# An antibody against a DUF3247 domain-containing protein

An aspartate on a strand is the landmark of this site, which also takes in polar and hydrophobic strand residues and an arginine-bearing helix. The target is a DUF3247 domain-containing protein from Xanthomonadaceae, and the binder is an antibody Fv. All structures and outcomes here are computed, not measured, and real binding may differ.

Target sequence: MSQTPPRIHVERAELDALERSIRLLDDEAIVQVTIADGTQVEGVVSARPALEVFRTADGAEGHNALLRLDDLEDPAVPHYVWVGEITAIDRIGSA

Starting binder: VH: EVQLQQSGPELVQPGASVKISCKTSGYTYPITVFHWVKQSHGKSLEWIGGIFSGKGSASYKQSFKDKATLTVDKSSSTAYMELNSLTSEDSAVYYCATLNKLYWGQGTLVTVSA VL: DILLTQSPAILSVSPGERVSFSCRASQSIDYVLHWFQQRINGSPRLLIEYADMLESGIPSRFSGSGSGTDFTLTINSVESEDIADYYCQQSYSRSQTFGSGTKLEIK

In silico complex, binder last:
């Protein structure tokens, strides 16, 4: 199962940012998310992402969440985004 | 740096339609989301709706669903709002905004006169 | 639609005073409440996102607080350049809404 996050977040401020992002990503929200490299992903939030605990190979422990966005043109096509990578969320509606 | 340039003021007759443009420049990445906001003279701001430029998918406040049509031209990085069946109540300044409303256009005055 | 009620409609204060703007939502919007400044003849300017996140480039005399239904924007020491209308806006619900605004006047 290839669900290893690109990073894990341990600082209180980072956890607060994750939780704020998760609150914006409610079920059926129509959003565009921007990640650190400027990549933009649009879709409908299938389910509010859950904050989870992850471990690296060296035993470090932290948090992230996996977002699933259903494609606006073909809802059967999912897009997965790590919430910790999100730098901006823009909401335009609800499904 | 990031700039949203809106089309110029419009003076139109009741019953006509108008199409306002909003062109982006100065951003490192393509701008792909636009919001539109109405402000009648001396009144509060009113969200009309938003659109993703890449998908063309739009969402509207219910009171504007039959009044406004949002579109985007990907090739020119330009968003459009068309207002139909204009009445004096549609006279206002209309703004476009992007990046969760961090950047705003200069506004477009629409005046509907008899 | 979620109604945002701003009070008072007008605040009149002297330079250097602390001022607070109130925004109340008709239902819980968690912390998905944003604050904008609009100077005369200007476009709106984002000050604060998500109740308390100060936007980059905004002076630190601005701050925000609150969650649920009651939100506050505070200017710790008002300056003459702060003369403007201030709006709250929620993006929690399907249909986004702005408050009616509070006008800040400097004596």
């Amino acid at each position: 199962m290839s669900q290893t996050p690109p990073r894990i977040h341990v600082e209180r401020a980072e956890l607060d940012a994750l939780e704020r992002s998760i609150r914006l990503l409610d079920d059926e929200a129509i959003v565009q998310v921007t990640i650190a490299d400027g990549t933009q992903v649009e879709g409908v939030v299938s389910a509010r992402p859950a904050l989870e605990v992850f471990r690296t190979a060296d035993g470090a422990e932290g948090h992230n969440a996996l977002l699933r966005l259903d494609d606006l043109e073909d809802p059967a096509v999912p897009h997965y985004v790590w919430v910790g990578e999100i730098t901006a969320i823009d909401r335009i509606g609800s499904a | 740096e990031v700039q949203l340039q809106q089309s110029g003021p419009e003076l139109v007759q009741p019953g006509a339609s108008v199409k306002i443009s909003c062109k982006t420049s100065g951003y490192t990445y393509p701008i792909t989301v636009f919001h539109w906001v109405k402000q009648s003279h001396g009144k509060s701001l009113e969200w009309i709706g938003g659109i993703f430029s890449g998908k063309g998918s739009a969402s509207y406040k219910q009171s504007f669903k039959d009044k406004a049509t949002l579109t985007v031209d990907k090739s020119s990085s330009t968003a459009y709002m068309e207002l139909n069946s204009l009445t004096s109540e549609d006279s206002a300044v209309y703004y476009c905004a992007t990046l969760n409303k961090l950047y705003w256009g200069q506004g477009t005055l629409v005046t509907v006169s008899a | 639609d979620i109604l945002l009620t701003q009070s008072p409609a007008i605040l009149s204060v002297s330079p250097g005073e602390r001022v607070s703007f109130s925004c109340r939502a008709s239902q819980s919007i968690d912390y998905v409440l944003h604050w904008f400044q609009q100077r005369i003849n200007g476009s709106p300017r984002l000050l604060i996102e998500y109740a308390d996140m100060l936007e980059s480039g905004i002076p630190s005399r601005f701050s925000g607080s609150g969650s649920g239904t009651d939100f506050t924007l505070t200017i710790n020491s008002v300056e003459s350049e702060d003369i403007a209308d201030y709006y709250c806006q929620q993006s929690y619900s399907r249909s986004q809404t702005f408050g009616s605004g509070t006008k800040l006047e400097i004596k």

H: and L: mark the binder's heavy and light chains, and target residues have no prefix. Numbering is sequential along each chain.

## The helix and the rim of the strands

If L:Y31R goes into the binder, is the modelled complex more or less stable? About equally stable. In CDR-L1, the tyrosine lies against R23 of the helix, whereas arginine brings a like charge near it. New packing of L:M53 against R23 and L24 may offset the repulsion. The starting design remains the current lead.

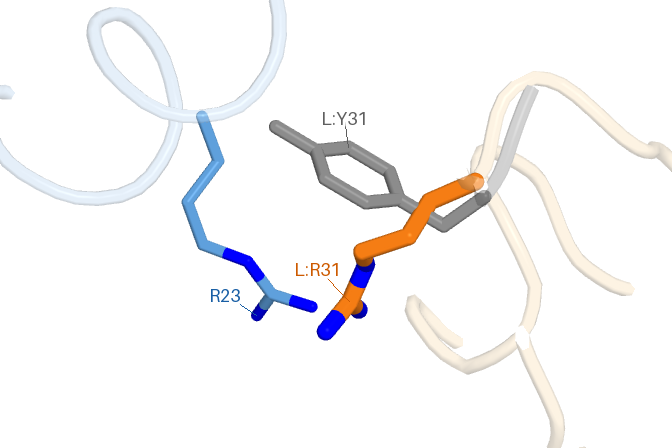
L:Y31R beside R23, with the old binder laid onto the new pose, the old side chain gray, the new one orange and target residues blue. Only one of the repeated predictions is pictured each time, with dashes for its possible hydrogen bonds; the discussion ignores those that don't recur across predictions.

What does H:S59V do to the predicted strength of the complex? Nothing notable. This CDR-H2 serine has no lasting contact, while valine reaches I92. The light chain also gains hydrogen bonds to R23 and R48, yet these additions bring no clear benefit, and the swap is dropped.

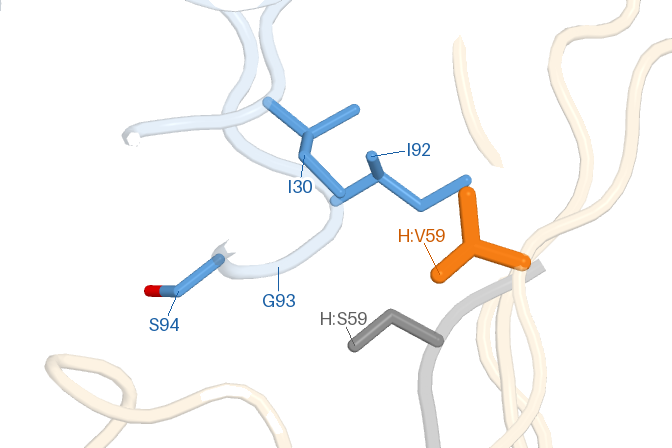
H:S59V with I30, I92, G93 and S94.

## The heavy-chain loops over the strands

Is H:K55R/L99M/N100P predicted to bind less or more avidly than the current lead? Far less avidly. In the current lead, H:K55 of CDR-H2 forms a salt bridge with D71. In CDR-H3, H:L99 grazes D90, the landmark aspartate, and the H:N100 backbone hydrogen-bonds to it. The variant cannot be placed reliably on the target. Proline lacks a backbone NH and might break that bond, but no swap is tested alone.

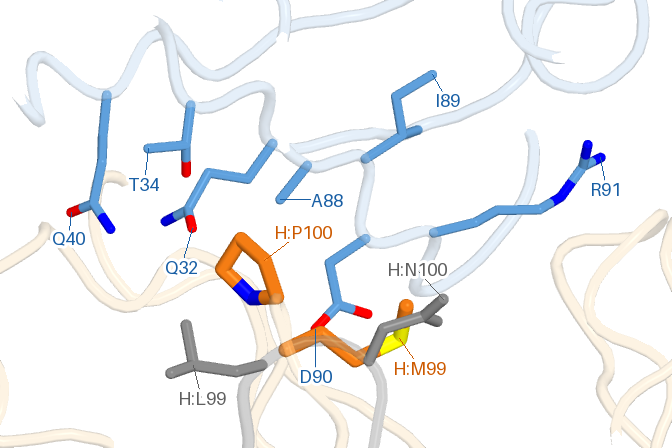
H:L99M/N100P laid onto the earlier design's pose, near I89, D90 and R91.

Does H:T32D hurt predicted binding? No, it is essentially unchanged. The CDR-H1 threonine hydrogen-bonds to Q32 and Q40, and aspartate keeps only the Q40 bond. The binder shifts, losing some packing while H:Y29 gains a bond to the A36 backbone, so the changes may cancel. The swap is not kept.

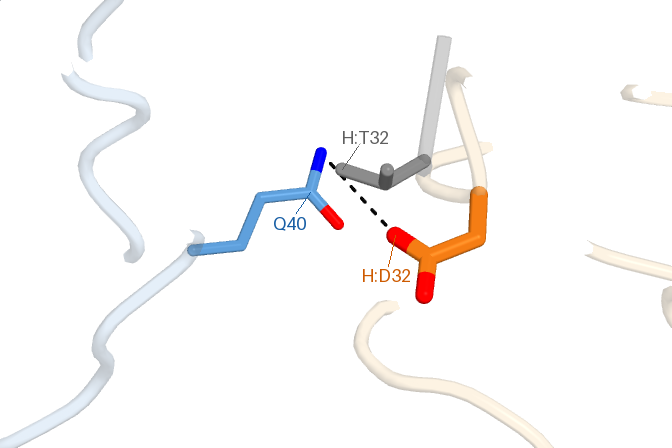
H:T32D beside Q40, with the old binder laid onto the new pose.

What is the expected effect of H:F52V on binding? Essentially none. The CDR-H2 ring covers I30, V31, Q32, E42, L72 and I92. Valine retains just E42 and I92, while H:V33 also reaches I92. Phenylalanine stays, though its broad coverage appears dispensable here.

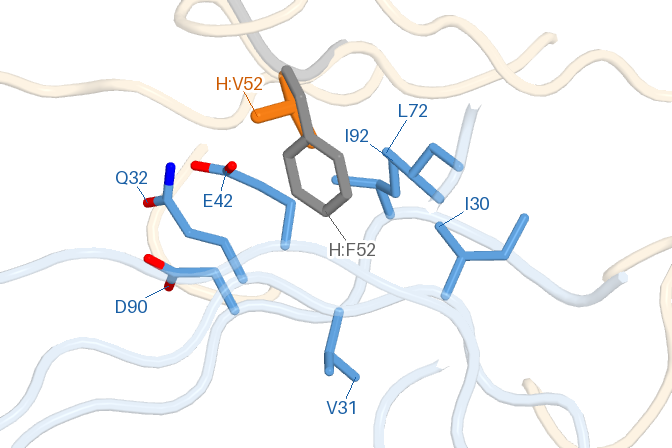
H:F52V among I30, Q32, E42, L72 and I92.

Should H:T32Q be considered a gain-of-binding variant? No, it is predicted to lose binding. Glutamine only brushes Q32 and Q40, giving up both of threonine's hydrogen bonds, and the bond from H:H35 to D90 also goes. Since the shorter aspartate is tolerated, length may be the problem.

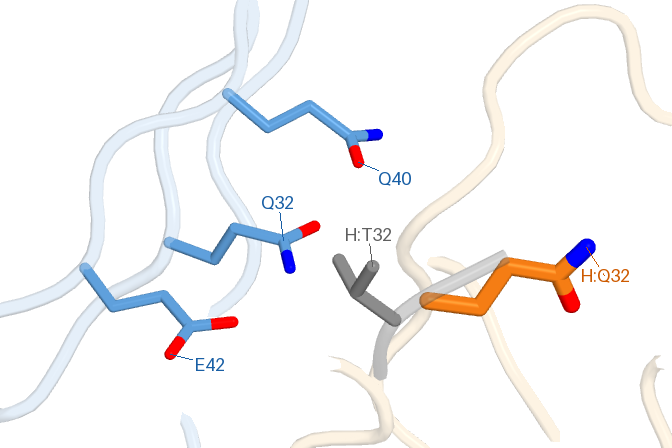
H:T32Q with Q32, Q40 and E42.

If H:L99F/N100F goes in, is the modelled complex more or less stable? Much less stable. Two rings replace the CDR-H3 residues that meet D90, and no dependable binding arrangement emerges. Crowding is plausible. This trial and the earlier CDR-H3 trial both remove H:N100, though neither isolates it.

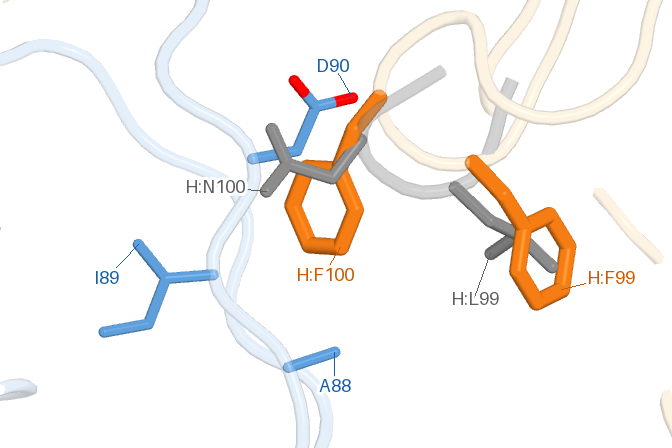
H:L99F/N100F with A88, I89 and D90.

## The light-chain loops and CDR-H2

What does H:S59A with L:Y31F/D52E do to the predicted strength of the complex? It weakens it greatly. Neither H:S59 nor L:D52 in CDR-L2 has a steady contact beforehand, and L:Y31 rests on R23. Although the swaps are conservative, the variant's placement is uncertain, and the contacts do not explain the loss.

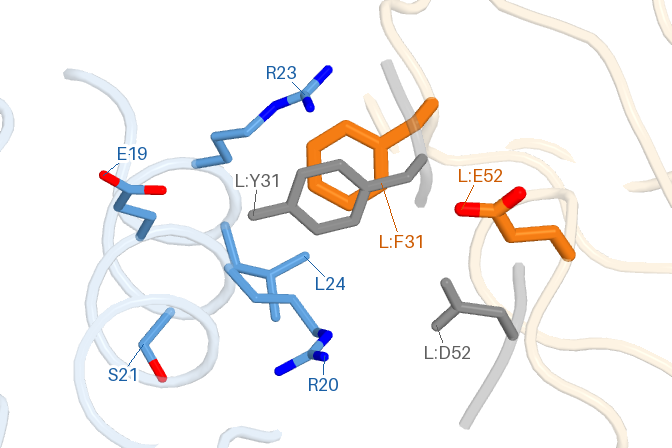
L:Y31F/D52E near R20, R23 and L24.

Is H:I51Y with L:S93D predicted to bind less or more avidly than the current lead? About equally avidly. The CDR-H2 swap gives up a faint touch on I92, while the CDR-L3 aspartate just reaches I92 and G93, which serine does not. Both positions seem peripheral, and neither swap is kept.

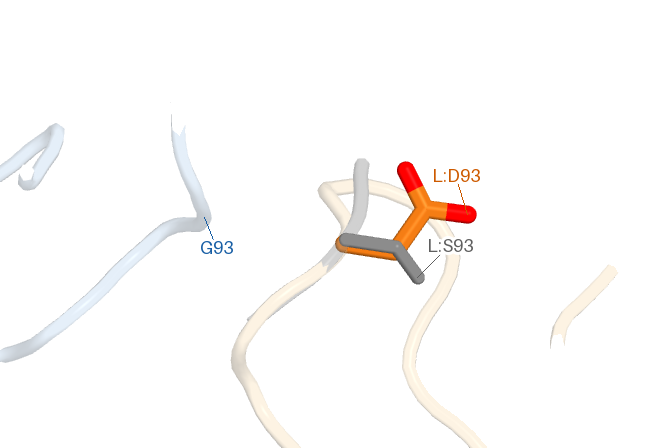
L:S93D beside G93, with the old binder laid onto the new pose.

## The strand face around Q40 and I92

Does H:G54L/L99F hurt predicted binding? No, it helps, and the pair enters the current lead. In CDR-H2, glycine hardly reaches E42, whereas leucine lies across Q40, V41 and E42, plausibly burying their nonpolar portions. H:F99 turns a glancing contact with D90 into a backbone hydrogen bond. CDR-H1 also adjusts: H:P30 and H:I31 engage Q40, and H:T32 trades its Q32 bond for one to D90. Neither swap can take sole credit, but phenylalanine is evidently acceptable at H:99 in this setting, with H:N100 intact.

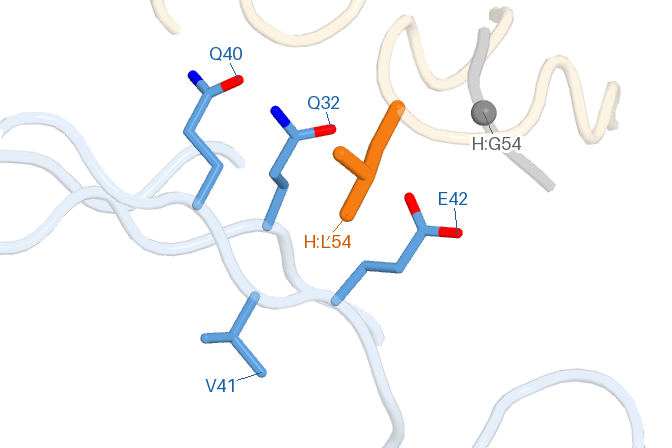
H:G54L with Q32, Q40, V41 and E42.

What is the expected effect of H:S57A/S59N with L:A51H? Diminished binding. H:S59, which sits against I92 in the current lead, becomes an asparagine bonded to that residue's backbone. The other two positions make only marginal contacts before and after. CDR-H1 returns to Q32 and loses its recent contacts with Q40 and D90, which may outweigh the added bond.

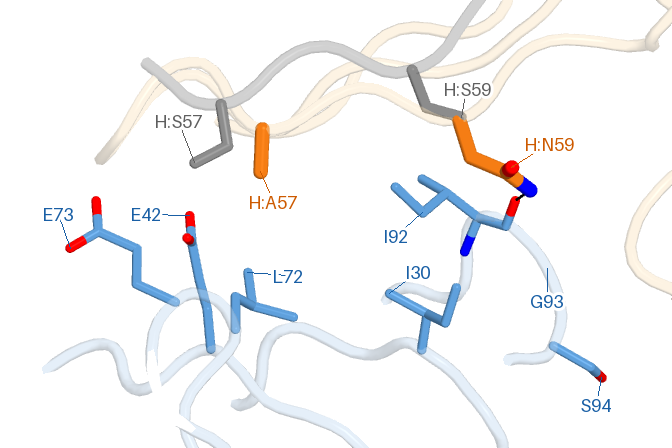
H:S57A/S59N near E42, L72 and I92.

## CDR-L2 at the helix and the loops near Q40

Should H:P30I with L:M53F be considered a gain-of-binding variant? No, its predicted binding falls sharply. In the current lead, H:P30 leans on Q40 and L:M53 on R20 and L24. The variant has no trustworthy modelled position. Proline may shape CDR-H1, and flexible methionine may fit the helix better than a ring, but the effects cannot be separated.

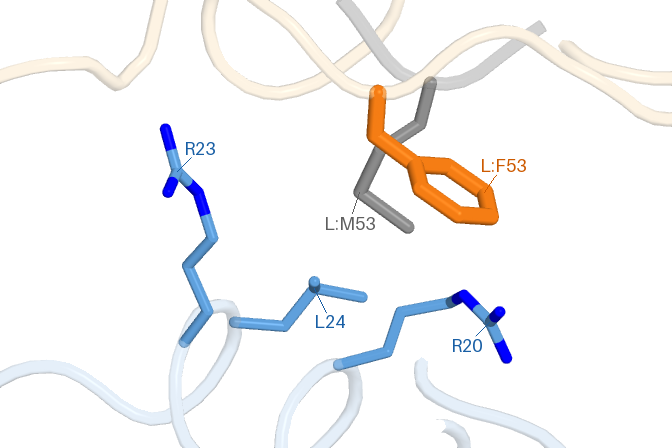
L:M53F with R20, R23 and L24.

If H:S53N and L:Y50F go in together, is the modelled complex more or less stable? Far less stable. The CDR-H2 serine skims Q32 and Q40, and asparagine skims only Q32. L:F50 still meets L24 but loses the hydrogen bond from its backbone to R23, and H:W47 leaves I92. The lost bond does not use the tyrosine hydroxyl, so the contacts explain this large drop only partly.

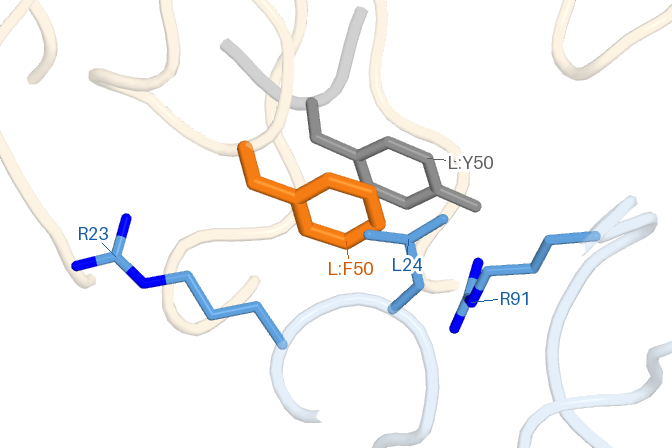
L:Y50F with R23, L24 and R91.

## Around Q32, L72 and D26

What does H:T32G do to the predicted strength of the complex? It strengthens it, and the swap joins the current lead. Threonine's contacts with D90 give way to a hydrogen bond from the glycine backbone to Q32. H:V33 and H:H35 lose bonds to D90, while H:N100 gains one to the I89 backbone. Removing the side chain may let the loop settle more comfortably, consistent with aspartate being neutral and the longer glutamine harmful in the starting design.

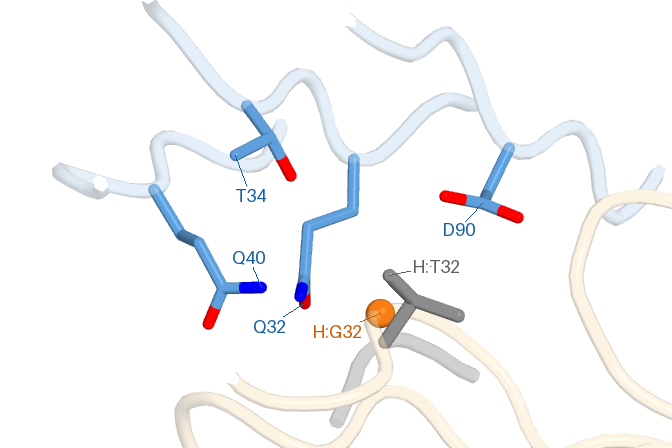
H:T32G with Q32, T34, Q40 and D90.

Is H:S57F with L:D30G/Y92K predicted to bind less or more avidly than the current lead? More avidly, and all three swaps are kept. Where serine scarcely meets E42 and L72, H:F57 covers hydrophobic L72 and I92. In CDR-L3, L:K92 preserves the backbone bonds to S94 and adds a salt bridge to D26, despite approaching positive R91. L:30 has no stable contact either way. The packing and the charge pair are both plausible contributors, though neither is isolated.

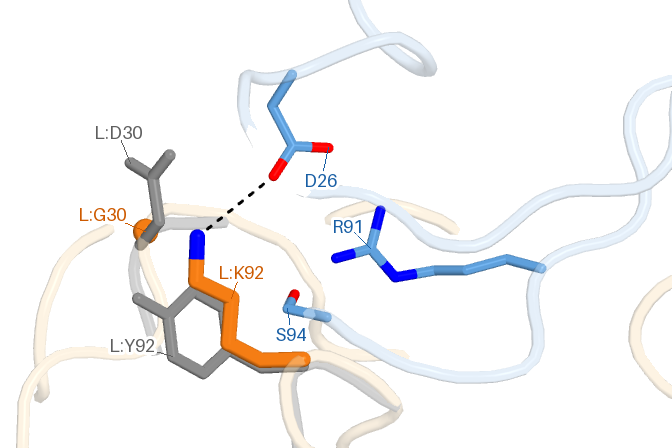
L:D30G/Y92K with D26, R91 and S94.

## The whole interface

The best design carries H:T32G/G54L/S57F/L99F and L:D30G/Y92K. It is predicted to bind far better than the start, with a confidently modelled interface.

Final binder: VH: EVQLQQSGPELVQPGASVKISCKTSGYTYPIGVFHWVKQSHGKSLEWIGGIFSLKGFASYKQSFKDKATLTVDKSSSTAYMELNSLTSEDSAVYYCATFNKLYWGQGTLVTVSA VL: DILLTQSPAILSVSPGERVSFSCRASQSIGYVLHWFQQRINGSPRLLIEYADMLESGIPSRFSGSGSGTDFTLTINSVESEDIADYYCQQSKSRSQTFGSGTKLEIK

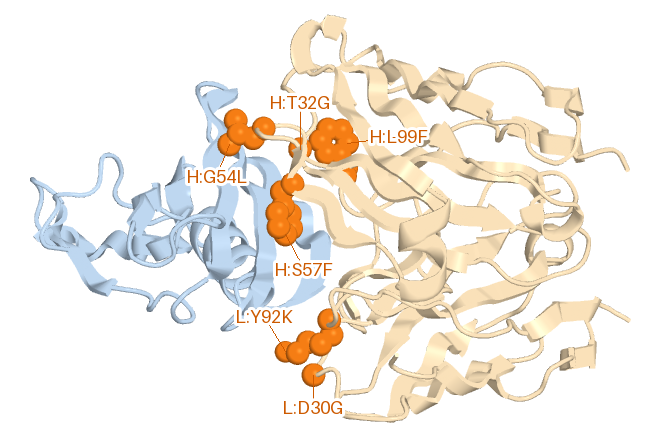
The final complex, with the target pale blue, the binder pale orange and side chains that differ from the start as orange spheres.

What does this target want from a binder? On the strands, the predictions favor glycine at H:32, with the CDR-H1 backbone bonding to Q32 and Q40. They also favor designs with hydrophobic CDR-H2 side chains, leucine at H:54 over Q40 to E42 and phenylalanine at H:57 over L72 and I92, along with phenylalanine at H:99 and lysine at L:92 facing D26. Those four are supported only as parts of combined swaps. H:52 accepts either a ring or a smaller hydrophobic residue in the starting design.

The predictions also favor retaining H:N100 against the target backbone, H:P30 and H:S53 near Q40 and Q32, and L:Y31, L:Y50, L:D52 and L:M53 along the helix. They argue against glutamine at H:32 and against the tested combinations that replace H:N100 or alter CDR-L2, even when those swaps look chemically mild.